# Editing a minibinder against NADH-quinone oxidoreductase subunit C

Target, bacterial NADH-quinone oxidoreductase subunit C: MLCFPSLYILYFPFRLPFYGRSFMGFENLAKLMKTYFGVEAEEYPQNRTAKTYLFKIQPEHIREVAKLLKENGFNFFHTLAPVDYSPKGRELELNYFFENLEEKVWVVIRTEIPLDNPEIDSIHDIYPALEACEREEWEKFGIQFKGHPRLKPMLLDDTLQGKWVQRKSYIPKPHRK

Starting binder: MSRIDELKKIDKEGPKSYRRPALVEIIYLYIKSGDDEKADKYAEKFVDKYPETFDEKKEDQLKTVLNFIKELNQ

The predicted pose of the binder on its target:
């Protein structure tokens, strides 16, 4: 049957304004992630640019997690980095990099989606900078960002889409299965 | 049906990944409405289902989760 909870989760915004009087957003974010999703912050020492923490989430929570990040001062989006484990893996790993500029703390949100039907909710309305990244990853990997208004080539009309079709054919195909 | 009734259905028979956040929202809504008895009931369910959320003993976990969710209401 249809996944009935996704409309309720998207329609039922967490009424979780940041009310921290003494603490900045990362500590509150970590409490919220643990309480709501049972997800612990992991240290991410591979990023030597800044103190960085990793949260591994189920992909259906991407929108709620994005809202929590925004409400806790993670206003700066750096990049979206897919990793294809296609030799034997059947998943595409998505890594979203955010920063709280005041705390100088980075958060990586990591999630996995199936390679054979790669889709995840768009968060471009929460982080407008992601609109271009989501389009690029759709072109590269065929990831369907649900709710993205412009999953089309940005620059060409229908007459010129022959060249865009050739660029789409350079998008890495899912591992052969 | 009411939003709490929908969340109870999600907690009871919804997809597994949605059950935990639905239960938290049930507790939040009962705290917000002032129904302390039902807030306590569902907070007890939370600590029974998810005992690893806090490192404390069960009685202390109940107080901790209720206080945390009450602070979200502020």
């Amino acid at each position: 049957m249809l996944c009935f909870p996704s409309l309720y989760i998207l329609y039922f915004p967490f009424r979780l304004p940041f009310y921290g009087r003494s603490f900045m957003g990362f500590e509150n974010l970590a409490k919220l992630m643990k309480t709501y999703f049972g997800v612990e912050a992991e240290e991410y020492p591979q990023n030597r640019t800044a103190k960085t923490y990793l949260f591994k989430i189920q992909p259906e929570h991407i929108r709620e997690v994005a809202k929590l990040l925004k409400e806790n001062g993670f206003n700066f989006f750096h990049t979206l980095a897919p990793v294809d484990y296609s030799p034997k893996g059947r998943e595409l790993e998505l890594n979203y990099f955010f920063e709280n500029l005041e705390e100088k703390v980075w958060v990586v949100i990591r999630t996995e989606i199936p390679l054979d039907n790669p889709e995840i909710d768009s968060i471009h309305d929460i982080y407008p900078a992601l609109e271009a990244c989501e389009r690029e990853e759709w072109e590269k990997f065929g990831i369907q960002f649900k709710g993205h208004p412009r999953l089309k080539p940005m620059l060409l009309d229908d007459t010129l889409q022959g060249k865009w079709v050739q660029r789409k054919s350079y998008i890495p195909k899912p591992h052969r299965k | 049906m009411s939003r709490i009734d929908e969340l109870k259905k999600i907690d009871k028979e919804g997809p597994k990944s949605y059950r935990r956040p639905a239960l938290v929202e049930i507790i939040y809504l009962y705290i917000k409405s002032g129904d302390d008895e039902k807030a306590d009931k569902y907070a007890e369910k939370f600590v029974d289902k998810y005992p690893e959320t806090f490192d404390e003993k069960k009685e202390d976990q109940l107080k901790t989760v209720l206080n945390f969710i009450k602070e979200l209401n502020q």

All structures and effects on binding described here are computer predictions, not measurements.

## The binder's loop and helices 2 and 3

Q: How does the binder mutant F54→Y compare with the starting design?

A: It is predicted to boost binding and becomes the best design so far. Phenylalanine at this loop position only grazes the target's T35, whereas tyrosine, with its added hydroxyl, hydrogen-bonds to it. The binder also shifts, bringing its F46 against T35 and parting its E25 from the target's F14.

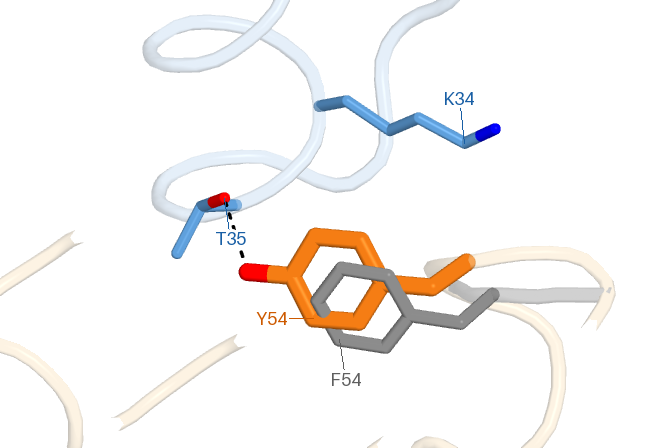
F54→Y near target K34 and T35, with the old side chain gray, the new one orange and target residues blue. The close-ups each come from a single predicted structure, whose polar contacts are dashed; the text follows the consensus of the predictions, so the two can differ.

Q: What does R20→I + F46→L do?

A: Predicted binding diminishes sharply, and the model cannot place the binder reliably. R20, in helix 2, hydrogen-bonds to the backbone of target K34 and T35 and lies against Y36, F37 and G38. Isoleucine's side chain cannot form such bonds. Leucine also removes the helix 3 ring touching T35, so either edit could be responsible.

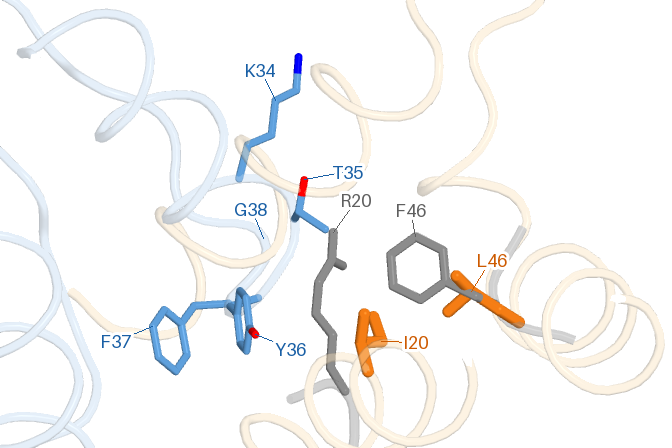
R20→I + F46→L laid onto the earlier pose, beside target K34 through G38.

Q: How about R20→L + E52→K?

A: This mutant is predicted to diminish binding greatly, with no dependable pose. Leucine lacks arginine's hydrogen-bond donors. The binder's E52 has no lasting target contact to lose, though reversing this loop residue's charge may also matter.

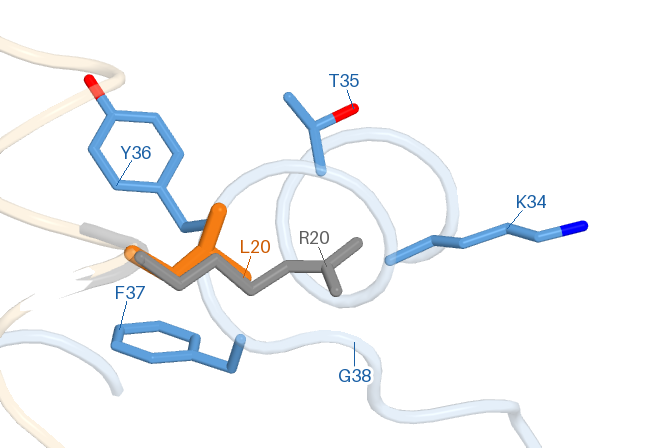
R20→L laid onto the earlier pose, beside target K34 through G38.

## Helix 4

Q: What comes of F68→Y + L72→V?

A: The pair is predicted to diminish binding. F68 rests against target K31, L32 and T35, but tyrosine keeps only K31, perhaps because its hydroxyl fits this patch poorly. Valine still reaches target L32, as leucine did. A new salt bridge from binder E71 to target K31 evidently does not compensate.

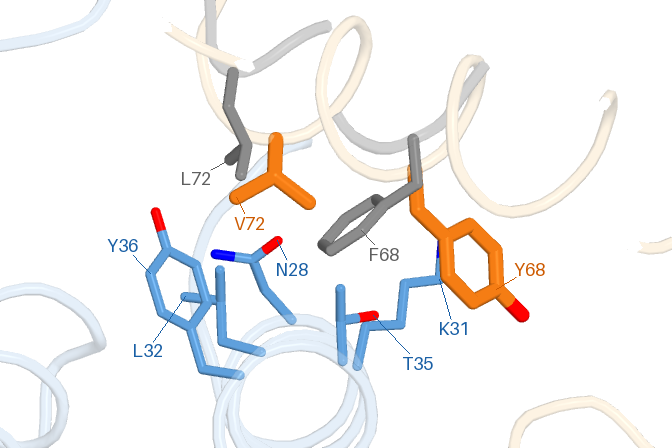
F68→Y + L72→V near target K31, L32 and T35.

Q: And F68→L + L72→N?

A: Together they are predicted to boost binding, and both edits join Y54 in the best design so far. The pose shifts, with L68 keeping the contacts to target K31, L32 and T35. N72 still touches target L32, reaches P17 and hydrogen-bonds to N28. Polar pairing beside preserved packing may explain the gain, though neither edit is isolated.

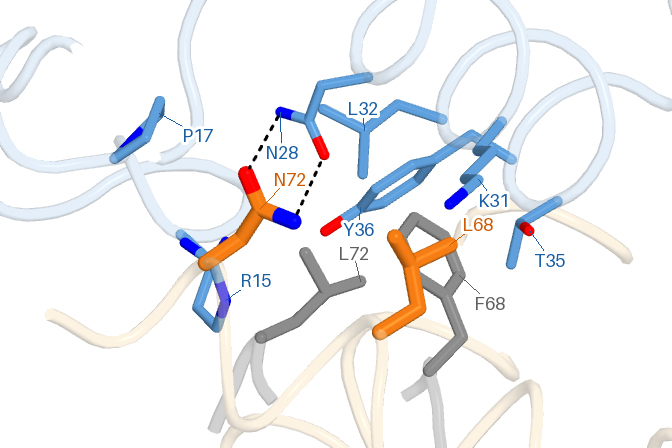
F68→L + L72→N near target P17, N28, K31, L32 and T35.

Q: What is the effect of L68→V?

A: It is predicted to diminish binding. Valine only brushes target K31, L32 and T35, and is probably too short to fill the space as leucine does.

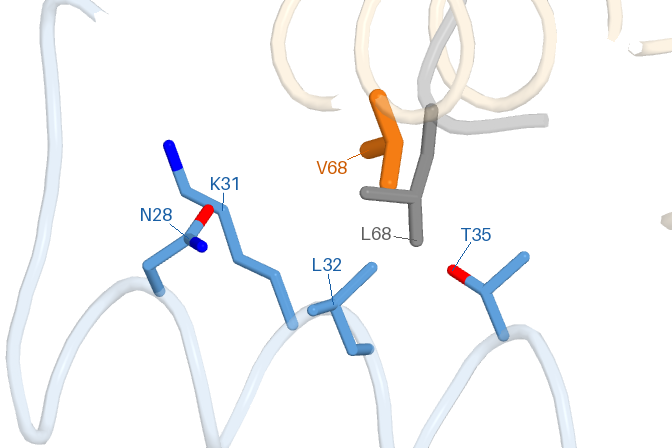
L68→V near target K31, L32 and T35.

## Helices 2 and 3 and their partner edits

Q: How does R20→M + E71→V fare?

A: Expected binding is greatly diminished, and no reliable pose emerges. Methionine is long and flexible but cannot supply arginine's bonds to the target backbone. The edit in helix 4 also replaces a glutamate that now touches target F23, so the cause is not isolated.

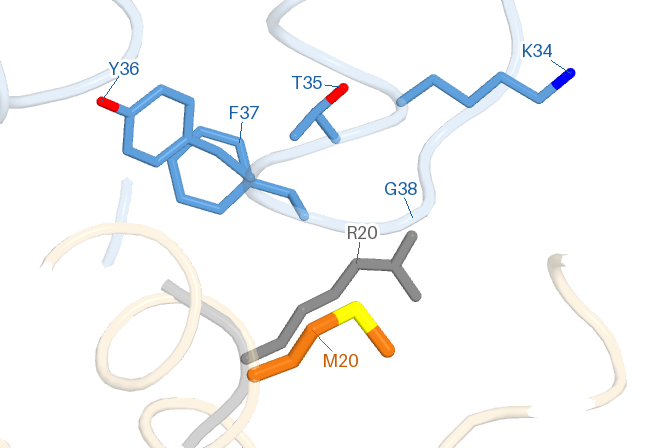
R20→M laid onto the earlier pose, beside target K34 through G38.

Q: What happens with V24→W + N73→D?

A: The model predicts sharply diminished binding and cannot settle on a pose. V24, in helix 2, nestles against target T35 and Y36, where tryptophan may be too bulky. The binder's N73, near its C-terminus, makes no regular contact, but the added charge could contribute.

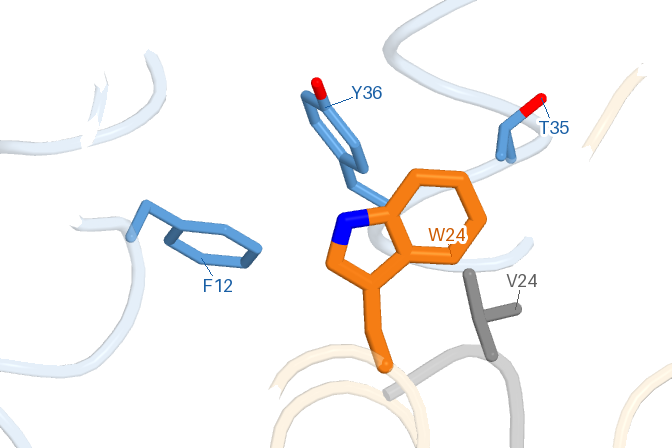
V24→W near target F12, T35 and Y36.

Q: What does F46→M do alone?

A: It is predicted to diminish binding greatly, leaving the binder's placement uncertain. F46 touches only target T35, which hardly explains so large an effect. Its rigid ring may also support the binder's fold in a way flexible methionine cannot.

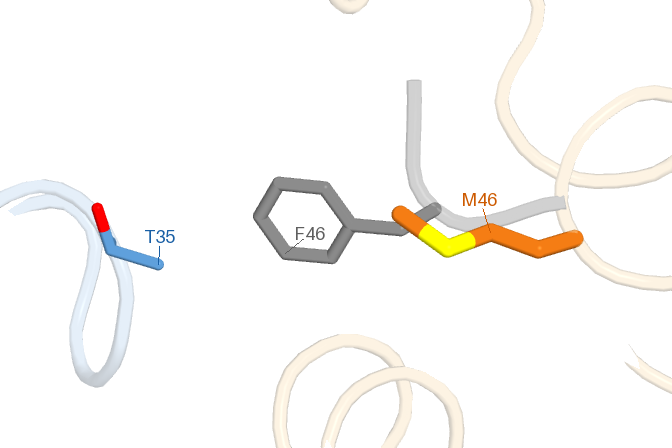
F46→M laid onto the earlier pose, beside target T35.

Q: What about R20→K + Y28→E?

A: Predicted binding diminishes steeply, without a trustworthy pose. Lysine keeps the positive charge but lacks arginine's flat, branched tip, which can bridge the backbone of target K34 and T35. The binder's Y28 has no persistent contact in the best design so far, but putting an acid there in helix 2 may carry its own cost.

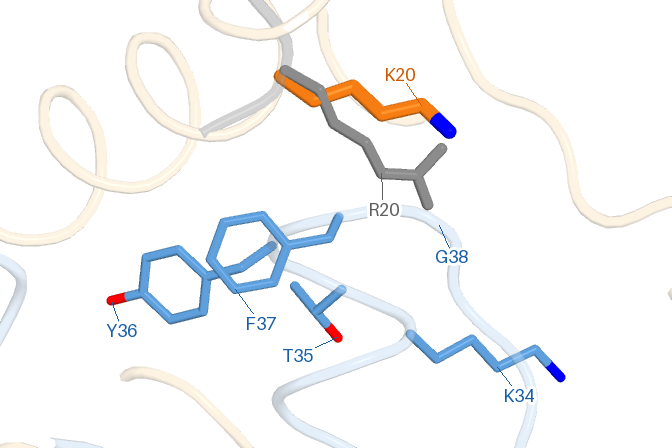
R20→K laid onto the earlier pose, beside target K34 through G38.

## The loop and neighboring helices

Q: How does R20→L + T53→E turn out?

A: This pair is predicted to diminish binding severely, and the model finds no convincing arrangement. Leucine forfeits the backbone hydrogen bonds, while glutamate replaces a loop threonine lying against target K34. Any attraction between the new acid and that lysine is apparently insufficient.

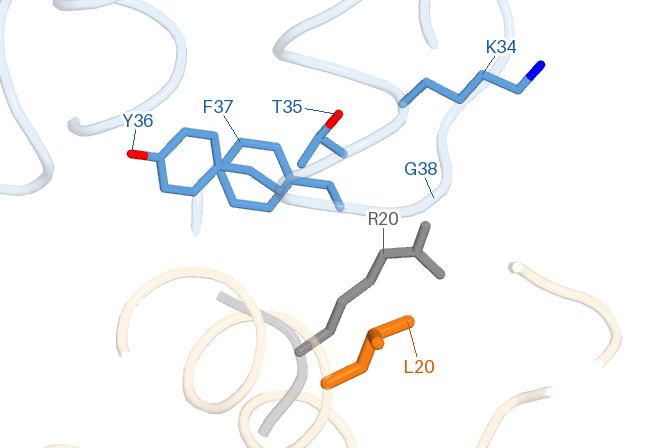
R20→L laid onto the earlier pose, beside target K34 through G38.

Q: What follows from Y54→D?

A: Binding is predicted to diminish. Aspartate loses the hydrogen bond to target T35, suggesting that reach matters as well as polarity. As the pose shifts, binder T53 leaves target K34 and binder E52 forms a salt bridge with it.

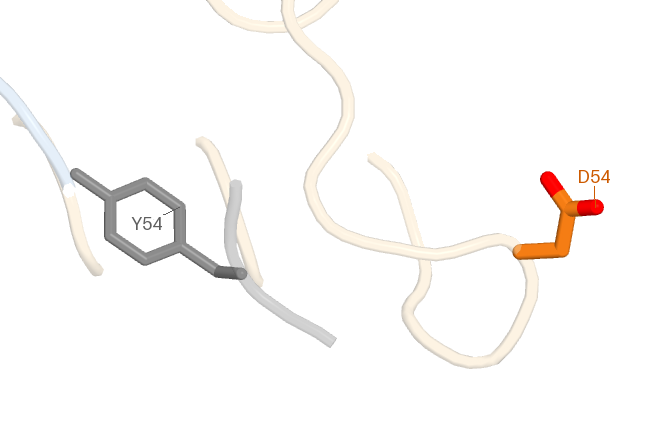
Y54→D, with the old binder laid onto the new pose and no target residue near enough to draw.

Q: And from Y54→F + E71→N?

A: The prediction is greatly diminished binding. Phenylalanine gives up the bond to target T35 and only skims it and K34. Position 71 trades contact with target F23 for a faint touch of Y19. The pose moves, and binder N72 loses its bond to target N28. The lost hydrogen bonds are a plausible cause, but the edits' shares are unknown.

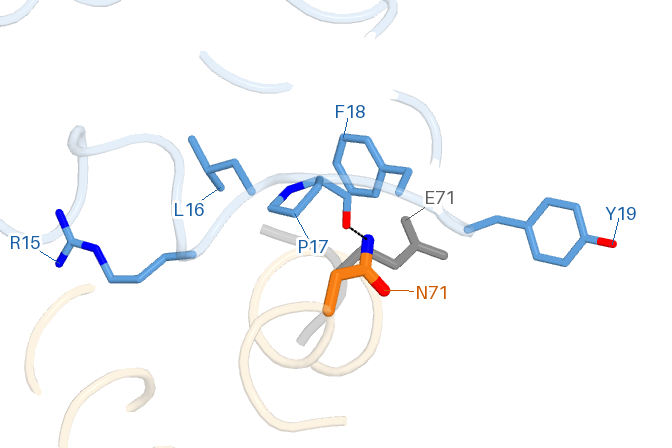
E71→N near target R15 through Y19, with the old binder laid onto the new pose.

Q: What does R20→S do by itself?

A: It is predicted to diminish binding drastically, with no reliable placement. Serine can hydrogen-bond but is probably too short to reach the target's K34 and T35 backbone or cover Y36, F37 and G38. This lone edit supports arginine's importance, which the paired edits could only suggest.

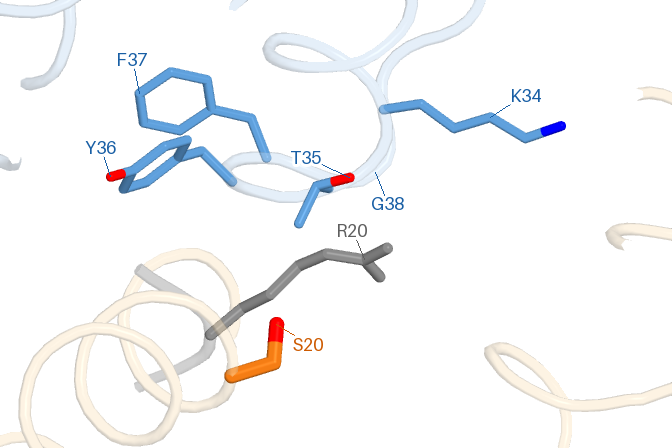
R20→S laid onto the earlier pose, beside target K34 through G38.

Q: How does V65→L compare?

A: Predicted binding is essentially unchanged, so the binder keeps V65. Although the pose shifts, either side chain at this helix 4 position only grazes target T35, and the extra length appears to add nothing.

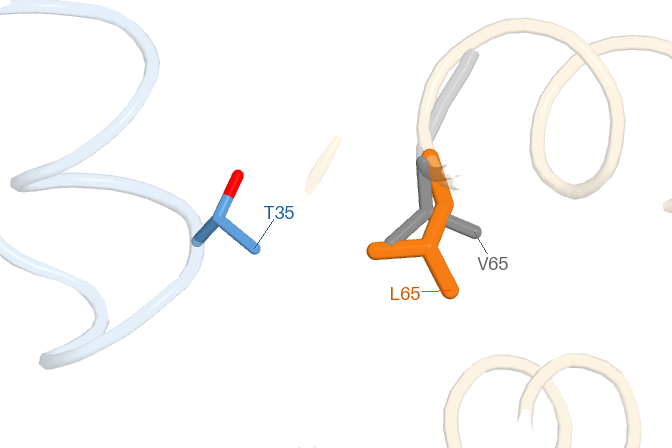
V65→L near target T35, with the old binder laid onto the new pose.

Q: What is the result of T53→N?

A: The edit is predicted to diminish binding greatly. Asparagine loses threonine's contact with target K34, the pose shifts, and binder Y54 no longer bonds to target T35. Binder E52 gains a salt bridge to K34, again in a poorer design. Threonine's branched side chain may hold the loop in register.

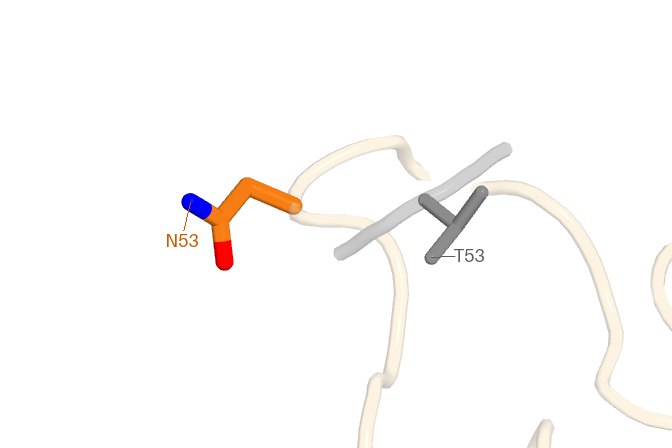
T53→N, with the old binder laid onto the new pose and no target residue near enough to draw.

## Across helices 2 and 4

Q: What does S17→A + N72→L bring?

A: A large drop in predicted binding, along with a shifted pose. Alanine keeps the backbone hydrogen bond to target H61 but loses serine's bond to E60. Leucine retains target L32 but loses P17 and the bond to N28. Both edits remove a polar attachment, and either could account for the drop.

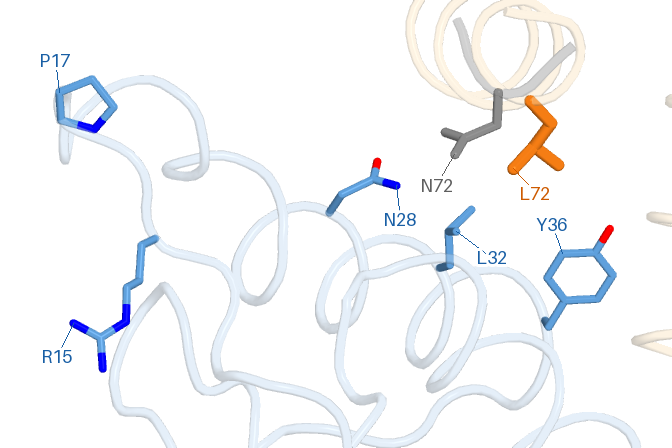
N72→L near target P17, N28 and L32.

Q: How does Y28→F + K57→P fare?

A: It is predicted to boost binding, and both edits are kept. F28 settles against target Y36, where the binder's tyrosine had no lasting contact, perhaps because the ring fits more easily without its hydroxyl. Neither lysine nor proline at loop position 57 engages the target consistently, though proline may stiffen the loop. Their contributions cannot be separated.

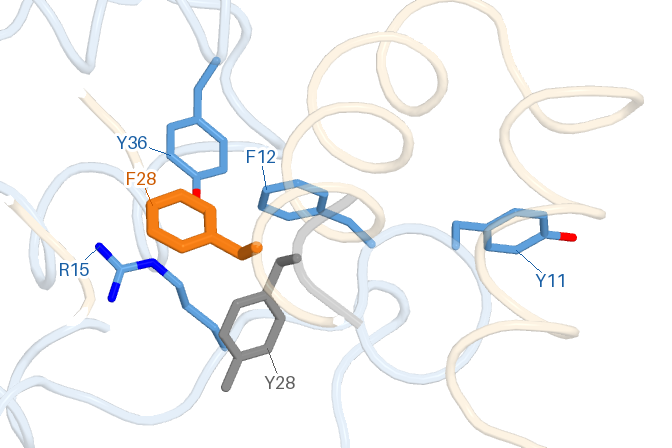
Y28→F near target Y11, F12, R15 and Y36.

## The whole interface

The best design overall carries Y28→F + F54→Y + K57→P + F68→L + L72→N. It has a confidently modelled interface and is predicted to bind far better than the starting design.

Final binder: MSRIDELKKIDKEGPKSYRRPALVEIIFLYIKSGDDEKADKYAEKFVDKYPETYDEPKEDQLKTVLNLIKENNQ

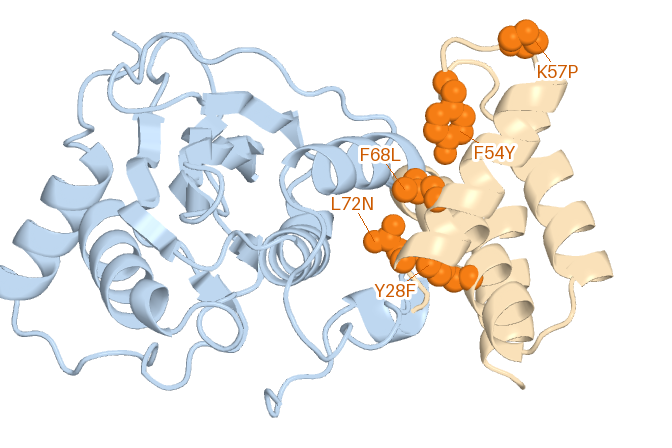
The final complex, with the target pale blue, the binder pale orange and the changed side chains as orange spheres.

## What the target wants

The predictions favor a binder gathered around the target's K31 through G38, especially T35. Arginine at binder position 20 appears central, combining backbone hydrogen bonds with broad packing. Every mutant replacing it loses a reliable pose, even the one that keeps its charge.

Around it, the predictions favor well-sized nonpolar side chains on the binder: V24 against target T35 and Y36, F46 against T35, L68 against K31, L32 and T35, and F28 against Y36. They also favor polar groups that reach their partners: binder Y54 to target T35, N72 to N28 and S17 to E60, with binder T53 holding target K34. Support for positions 17, 24, 28 and 72 comes only from paired edits. Binder Y18, P21 and E25 meet target E60 and H61, F37, and Y36 respectively, but are untested.

The predictions argue against shortening binder positions 20, 54 or 68, replacing F46 with methionine or T53 with asparagine, and probably adding bulk at 24. New salt bridges to target K31 or K34 do not appear to repay lost packing and hydrogen bonds.